# Fitting a minibinder to a bacterial leucine-rich repeat protein

The starting design is a 74-residue helical minibinder, and its target is a bacterial leucine-rich repeat domain-containing protein, possibly just one domain of it.

Target: MNSNRIKVTLYNRTFKEIDQSDFTRITEGLFSNRDDIVEVAFPDGVETIGFNAFENCRRLEKVEFPESLKSIESEAFINCTSLKEADYGSNVKVAPDAFKGCINL

Starting design: SKPFEEMTPRERHELSKAFKREYGPALEKLTLAEAEQVIEGMRKAGMSPERLPFLRNIILTIVSLSEAGSSQSQ

Computed backbone of the complex, before any changes:
Amino acid sequence: MNSNRIKVTLYNRTFKEIDQSDFTRITEGLFSNRDDIVEVAFPDGVETIGFNAFENCRRLEKVEFPESLKSIESEAFINCTSLKEADYGSNVKVAPDAFKGCINL
Amino acid sequence: SKPFEEMTPRERHELSKAFKREYGPALEKLTLAEAEQVIEGMRKAGMSPERLPFLRNIILTIVSLSEAGSSQSQ
């Protein structure tokens, strides 16, 4: 069961892991207003990136989405101004404003 | 104030933000073991089965990303 972790890279190059056992939704606002996150990789099994999950994550540069991803909700990545890699599959339902303010995407 | 299970995603986002603002500084000081004790206390106090997983994810995220809570930090 070691594959159910969100992998986070912080701006000081520290790597952190968050145990999200049996969790299909990234909780609304979970990472909102974090200025320390540079990269995030989601484990397989995550289906939804919740409302405003990464609101104002201004240092976030890259998100690795799992193959299980089905939906990116409204404002999930609003104002992720450094985000330049966010490759999701063609079958993912993406809210029109999910990447509002992502000026480098 | 509306029951958790009736909240919209936008309302849950506002709850998440308020919870992090109110409790984030204290939670950042916990180890993962202490965080699990807090979560168990919430369960024993009768927190609803819908609200508990929501707050658990927030608590574990704060603690896991903090310097104090991570024994796996590089």

The binder's first helix lies against the target's loops, with H13 among target E28, G29, F51 and N52. Its third helix runs from target T27 to the strands carrying target V8, K16 and I18.

Every structure and outcome here comes from prediction, with nothing measured in a laboratory. Each variant is built on the reference, the best design so far, and its mutations carry forward only if it comes out ahead. Residues are the binder's unless marked as the target's.

## 1. K17→Q and L32→I

K17, in helix 1, grazes target S32 and E55, while L32, in helix 2, makes no lasting contact. What do glutamine and isoleucine change?

Result: Computed binding goes up, and this becomes the reference. Q17 hydrogen-bonds to the backbone of target G29, while I32 remains unengaged. Glutamine seems the likelier contributor, though neither mutation is tested alone.

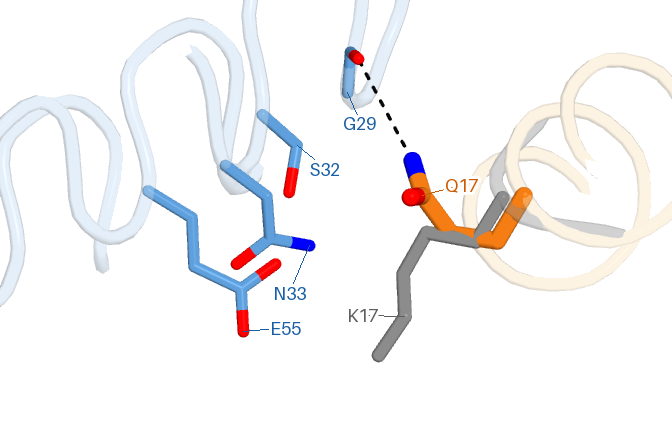
K17→Q near target G29, S32 and E55, with the old side chain gray, the new one orange and target residues blue. Throughout, dashed lines are the polar contacts of just the one model drawn; some don't hold up in repeat predictions, and the text doesn't count them.

## 2. P9→S and S70→D

P9, in helix 1, rests on target F51, and loop residue S70 hydrogen-bonds to target K16. Does replacing both matter?

Result: The prediction hardly moves. S9 still meets target F51, and D70 loses its contact, suggesting that this bond is dispensable.

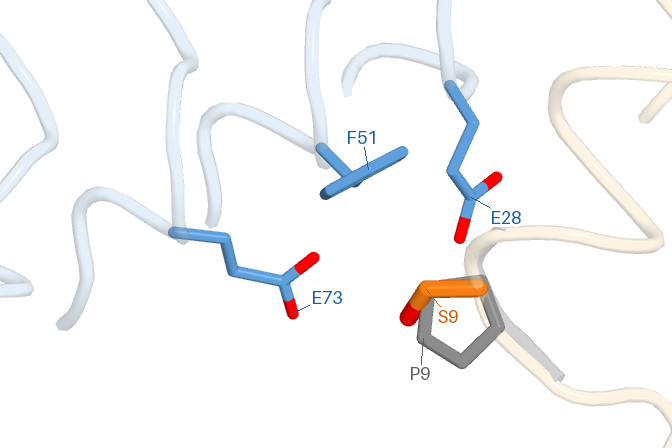
P9→S beside target F51.

## 3. K20→T and L65→V

K20, in helix 1, bonds to the backbone of target G29 and L30. L65, in helix 3, nestles among target V8, K16, I18, F31 and R34. How do shorter side chains fare?

Result: The modelled interaction gets weaker. T20 disengages, and V65 touches target L10, I18 and R34 but loses the others. Reduced reach at either position could be responsible.

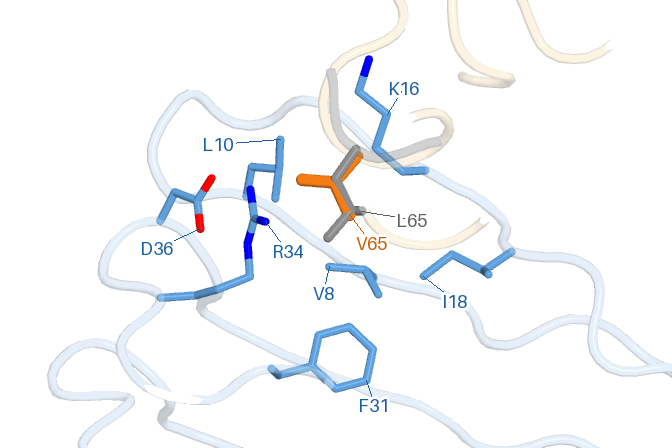
L65→V among target V8, L10, I18, F31 and R34.

## 4. R12→P and S64→T

R12 forms a salt bridge with target E28, and S64 leans on target I18. What follows from proline and threonine at these helical positions?

Result: The pair is predicted to diminish binding. T64 touches target K16 and I18, but P12 cannot form the salt bridge. Nearby H13 and Q17 also lose contacts, perhaps because proline disturbs helix 1.

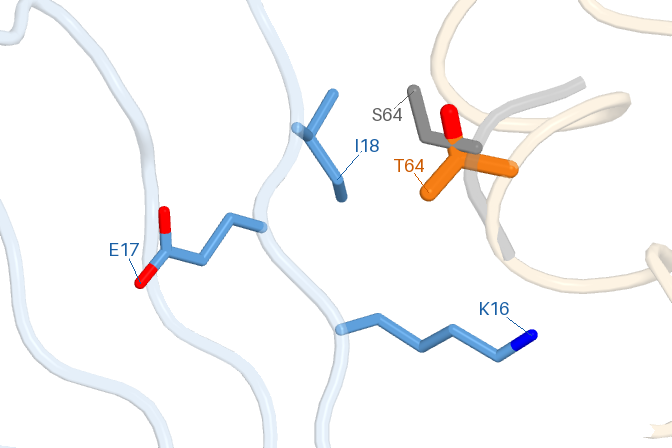
S64→T beside target K16, E17 and I18.

## 5. L65→G

L65 occupies the patch around target V8, I18 and F31. What happens without its side chain?

Result: Computed binding goes down sharply. G65 only brushes target R34 and D36. Lost hydrophobic packing is the likely cause, and glycine may also loosen the helix.

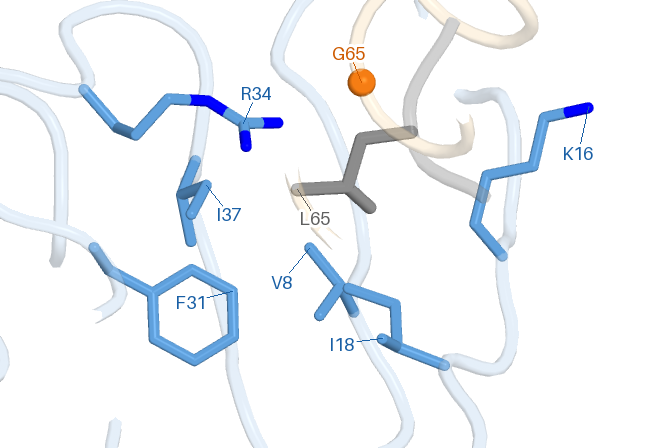
L65→G among target V8, I18, F31 and R34.

## 6. H13→Y

H13 touches target E28, F51 and N52 and hydrogen-bonds to target E55. How is a larger ring received?

Result: Tyrosine is predicted to boost binding and joins the reference. Y13 keeps those contacts and adds packing against target G29 and E55. Its ring probably fills the site more fully while its hydroxyl maintains the hydrogen bond.

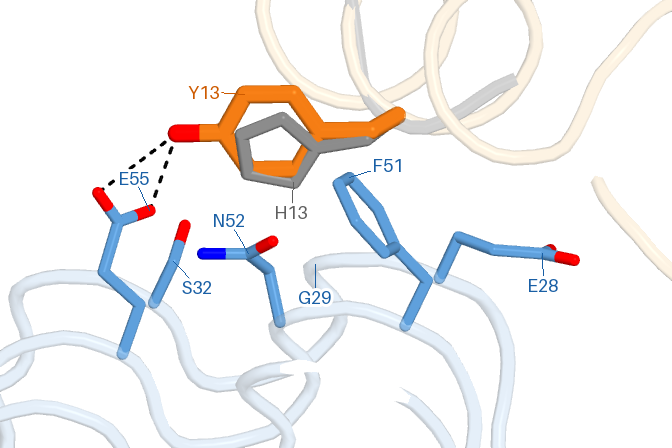
H13→Y among target E28, G29, F51, N52 and E55.

## 7. R12→Y and Y13→L

R12 pairs with target E28, and Y13 spans target E28, G29, F51, N52 and E55. What if tyrosine moves back one position and leucine takes its place?

Result: This variant falls far behind in the prediction. Y12 touches target E28 without a salt bridge, and L13 retains only target N52. Both losses plausibly contribute.

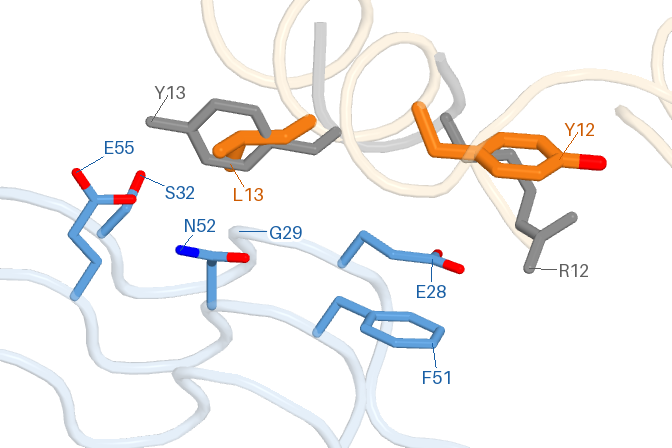
R12→Y and Y13→L near target E28, F51, N52 and E55.

## 8. R56→G

R56, in helix 3, makes a salt bridge with target D19 and lies against target F23. What does glycine do here?

Result: Computed binding stays about level. G56 loses both contacts, while P53 shifts onto target S21 and D22. The bridge may be worth little, or the rearrangement may compensate.

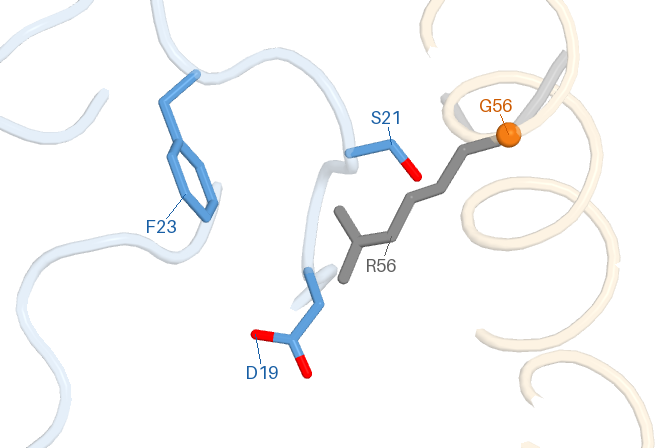
R56→G near target D19, S21 and F23.

## 9. N57→V

N57, in helix 3, hydrogen-bonds to target Q20 and T27 and touches target L30. How does nonpolar valine compare?

Result: Valine comes out behind in the prediction. It sits against target F23, T27 and L30, but apparently packs too little to repay the lost hydrogen bonds. Neighbouring I58 loses contacts too.

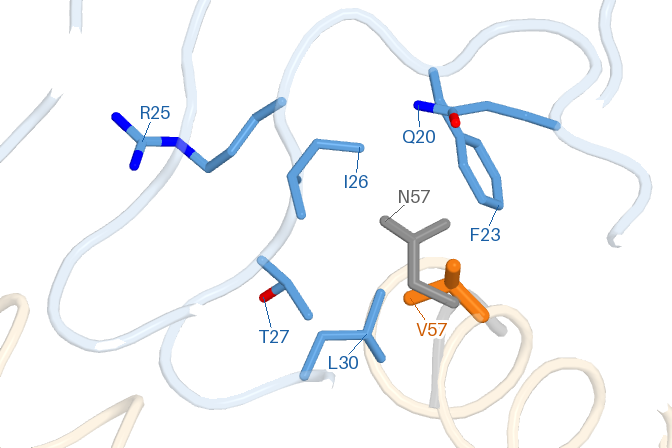
N57→V among target Q20, F23, T27 and L30.

## 10. R10→K and F54→I

R10, in helix 1, rests on target F51, and F54, in helix 3, on target T27. What comes of swaps that preserve charge and hydrophobicity?

Result: Computed binding goes down. K10 leaves target F51, while I54 still meets target T27. Arginine's flat end may suit the aromatic ring better, but helix 3 also sheds contacts, so the cause is uncertain.

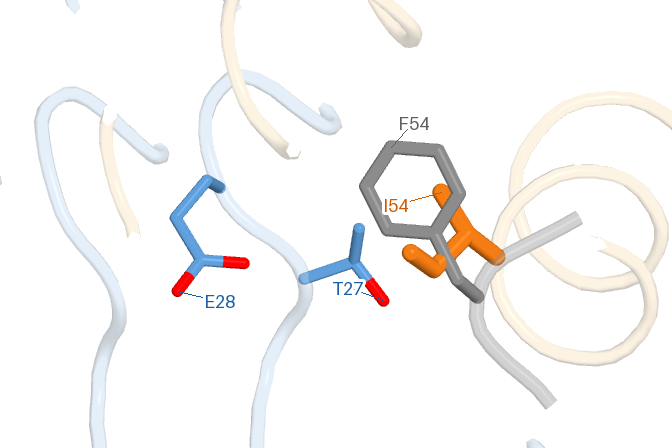
F54→I beside target T27 and E28.

## 11. N57→M

N57 still bonds to target Q20 and T27 in the reference. What about long, flexible methionine?

Result: The modelled interaction is essentially unchanged, so asparagine stays. M57 spreads across target Q20, F23, I26, T27 and L30. Packing more widely than valine, it may offset the missing hydrogen bonds.

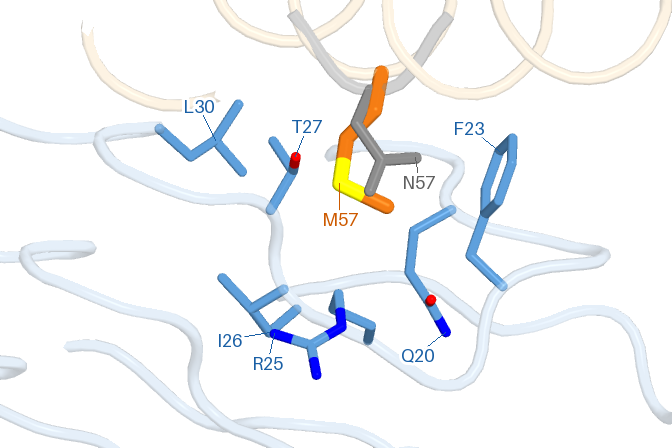
N57→M among target Q20, F23, I26, T27 and L30.

## 12. I58→A and T61→S

In helix 3, I58 meets target T27 and L30, and T61 meets target I18, L30 and F31. What does trimming both do?

Result: Predicted binding diminishes. A58 scarcely reaches target L30, and S61 loses target F31. This hydrophobic surface probably favors the fuller side chains.

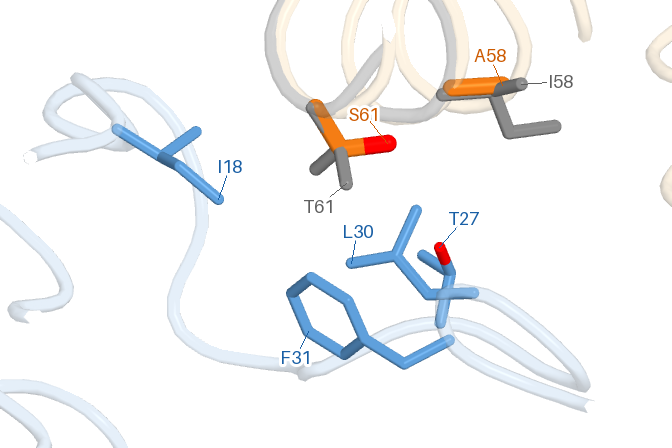
I58→A and T61→S near target I18, T27, L30 and F31.

## 13. L65→D

L65 touches positively charged target K16 and R34 as well as nonpolar target V8, I18 and F31. How does a negative charge fare?

Result: The modelled interaction gets much weaker. D65 gains a salt bridge with target R34 and a backbone hydrogen bond to target K16, but loses leucine's packing. As with glycine, leaving the hydrophobic patch uncovered appears costly.

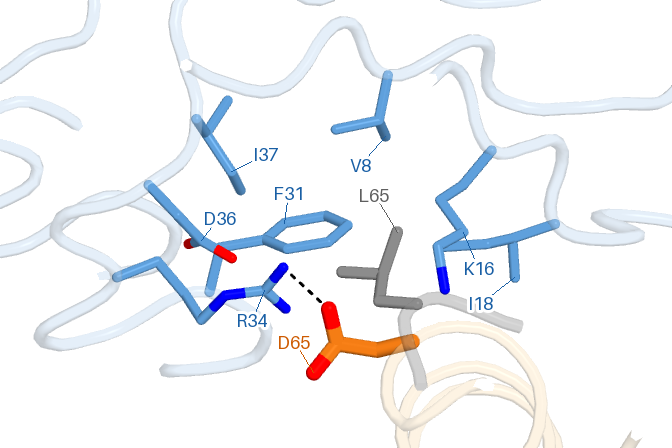
L65→D among target V8, K16, I18, F31 and R34.

## 14. I58→Q and S64→P

I58 lies on target T27 and L30, while S64 touches target I18 and bonds to the backbone of target E17. What do glutamine and proline bring?

Result: Computed binding drops steeply. Q58 only skims the target's loop, and P64 keeps target I18 but loses the hydrogen bond. Poorer packing and a proline-distorted helix are both plausible causes.

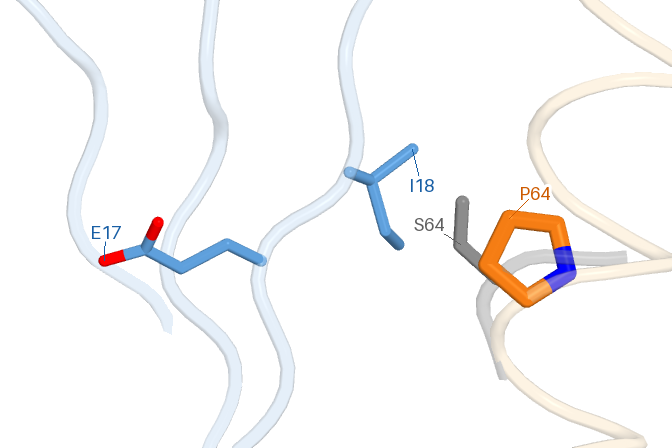
S64→P beside target E17 and I18.

## 15. R56→Y and N57→Y

R56 engages target D19 and F23, and N57 engages target Q20, T27 and L30. How do adjacent tyrosines compare?

Result: They come out far behind in the prediction. Y56 finds no stable partner. Y57 touches target Q20 and bonds to the backbone of target D22, abandoning target T27 and L30. Since losing R56 was tolerated earlier, suspicion falls on a poorly fitting Y57.

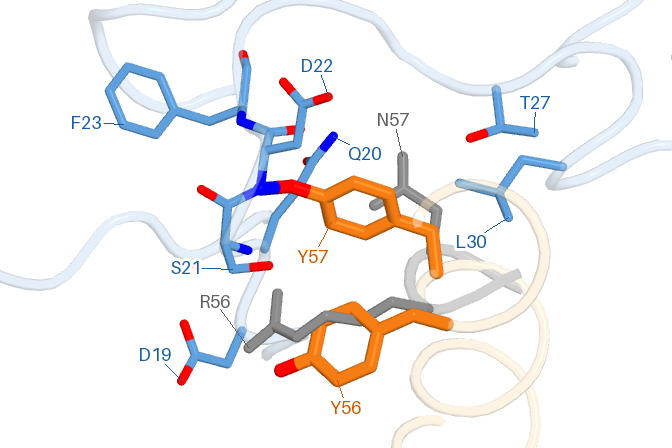
R56→Y and N57→Y near target D19, Q20, D22 and T27.

## 16. P9→S and A35→G

P9 sits on target F51, and A35, in helix 2, has no persistent target contact. What happens when serine is paired with this glycine?

Result: The modelled interaction gets stronger, making this the reference. S9 still touches target F51 and G35 remains unengaged, so the contacts do not explain the gain.

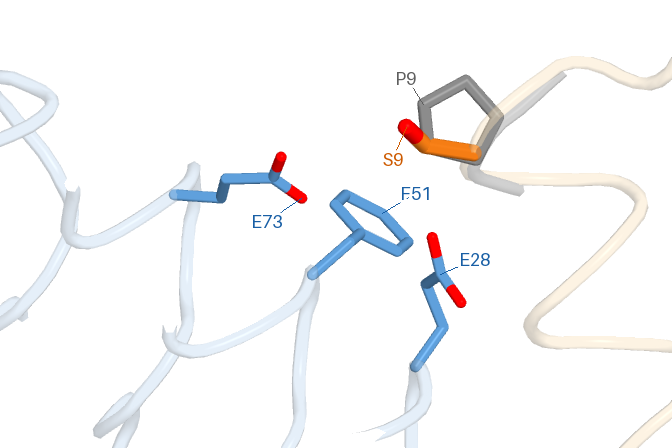
P9→S near target E28, F51 and E73.

## 17. S9→P and E67→P

S9 contacts target F51, and the backbone of loop residue E67 hydrogen-bonds to target K16. What if both become proline?

Result: Computed binding goes down. P9 keeps target F51, while P67 loses its bond, although S66 gains one to target K16. Proline may restrict the loop unfavorably, but the reversal at position 9 could also contribute.

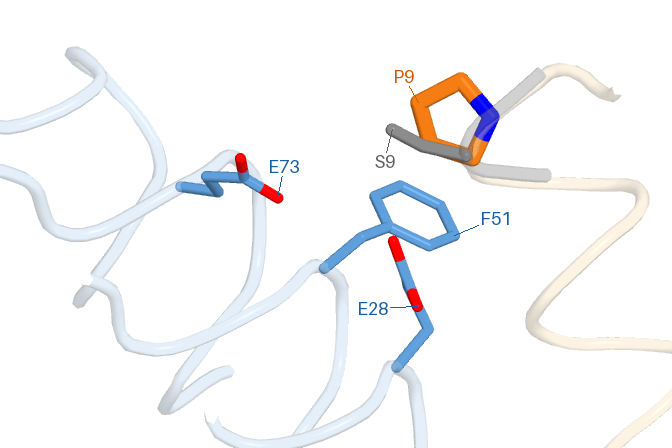
S9→P beside target F51.

## What this target wants

The best design is variant 16, carrying P9→S, H13→Y, K17→Q, L32→I and A35→G. Its predicted binding is far better than the starting design's, and its interface is modelled with confidence.

Final design: SKPFEEMTSRERYELSQAFKREYGPALEKLTIAEGEQVIEGMRKAGMSPERLPFLRNIILTIVSLSEAGSSQSQ

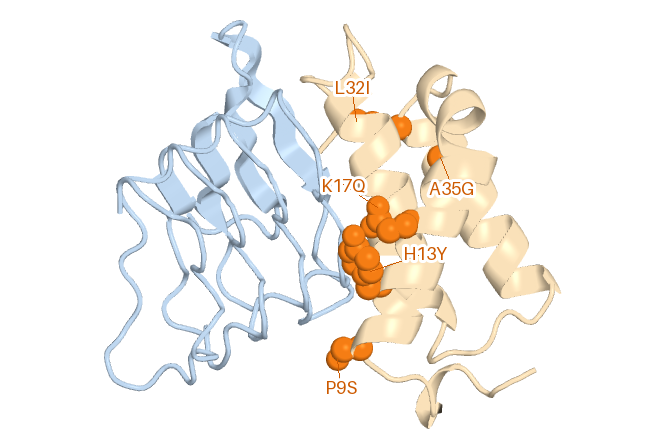
The final complex, with the target pale blue, the binder pale orange and side chains that differ from the start as orange spheres.

On helix 1, the predictions favor tyrosine at 13, combining broad packing with a hydrogen bond to target E55. They also appear to favor glutamine at 17, arginines at 10 and 12, and lysine at 20, though that evidence comes from paired mutations.

On helix 3, they favor leucine at 65 against target V8, I18 and F31, probably supported by the branched side chains of I58 and T61. Position 57 accepts either asparagine's hydrogen bonds or methionine's broad packing, while the salt bridge from R56 seems optional.

The predictions discourage glycine or aspartate at 65 and valine at 57. Less certainly, they discourage leucine at 13, tyrosine at 57, and proline at 12, 64 or 67.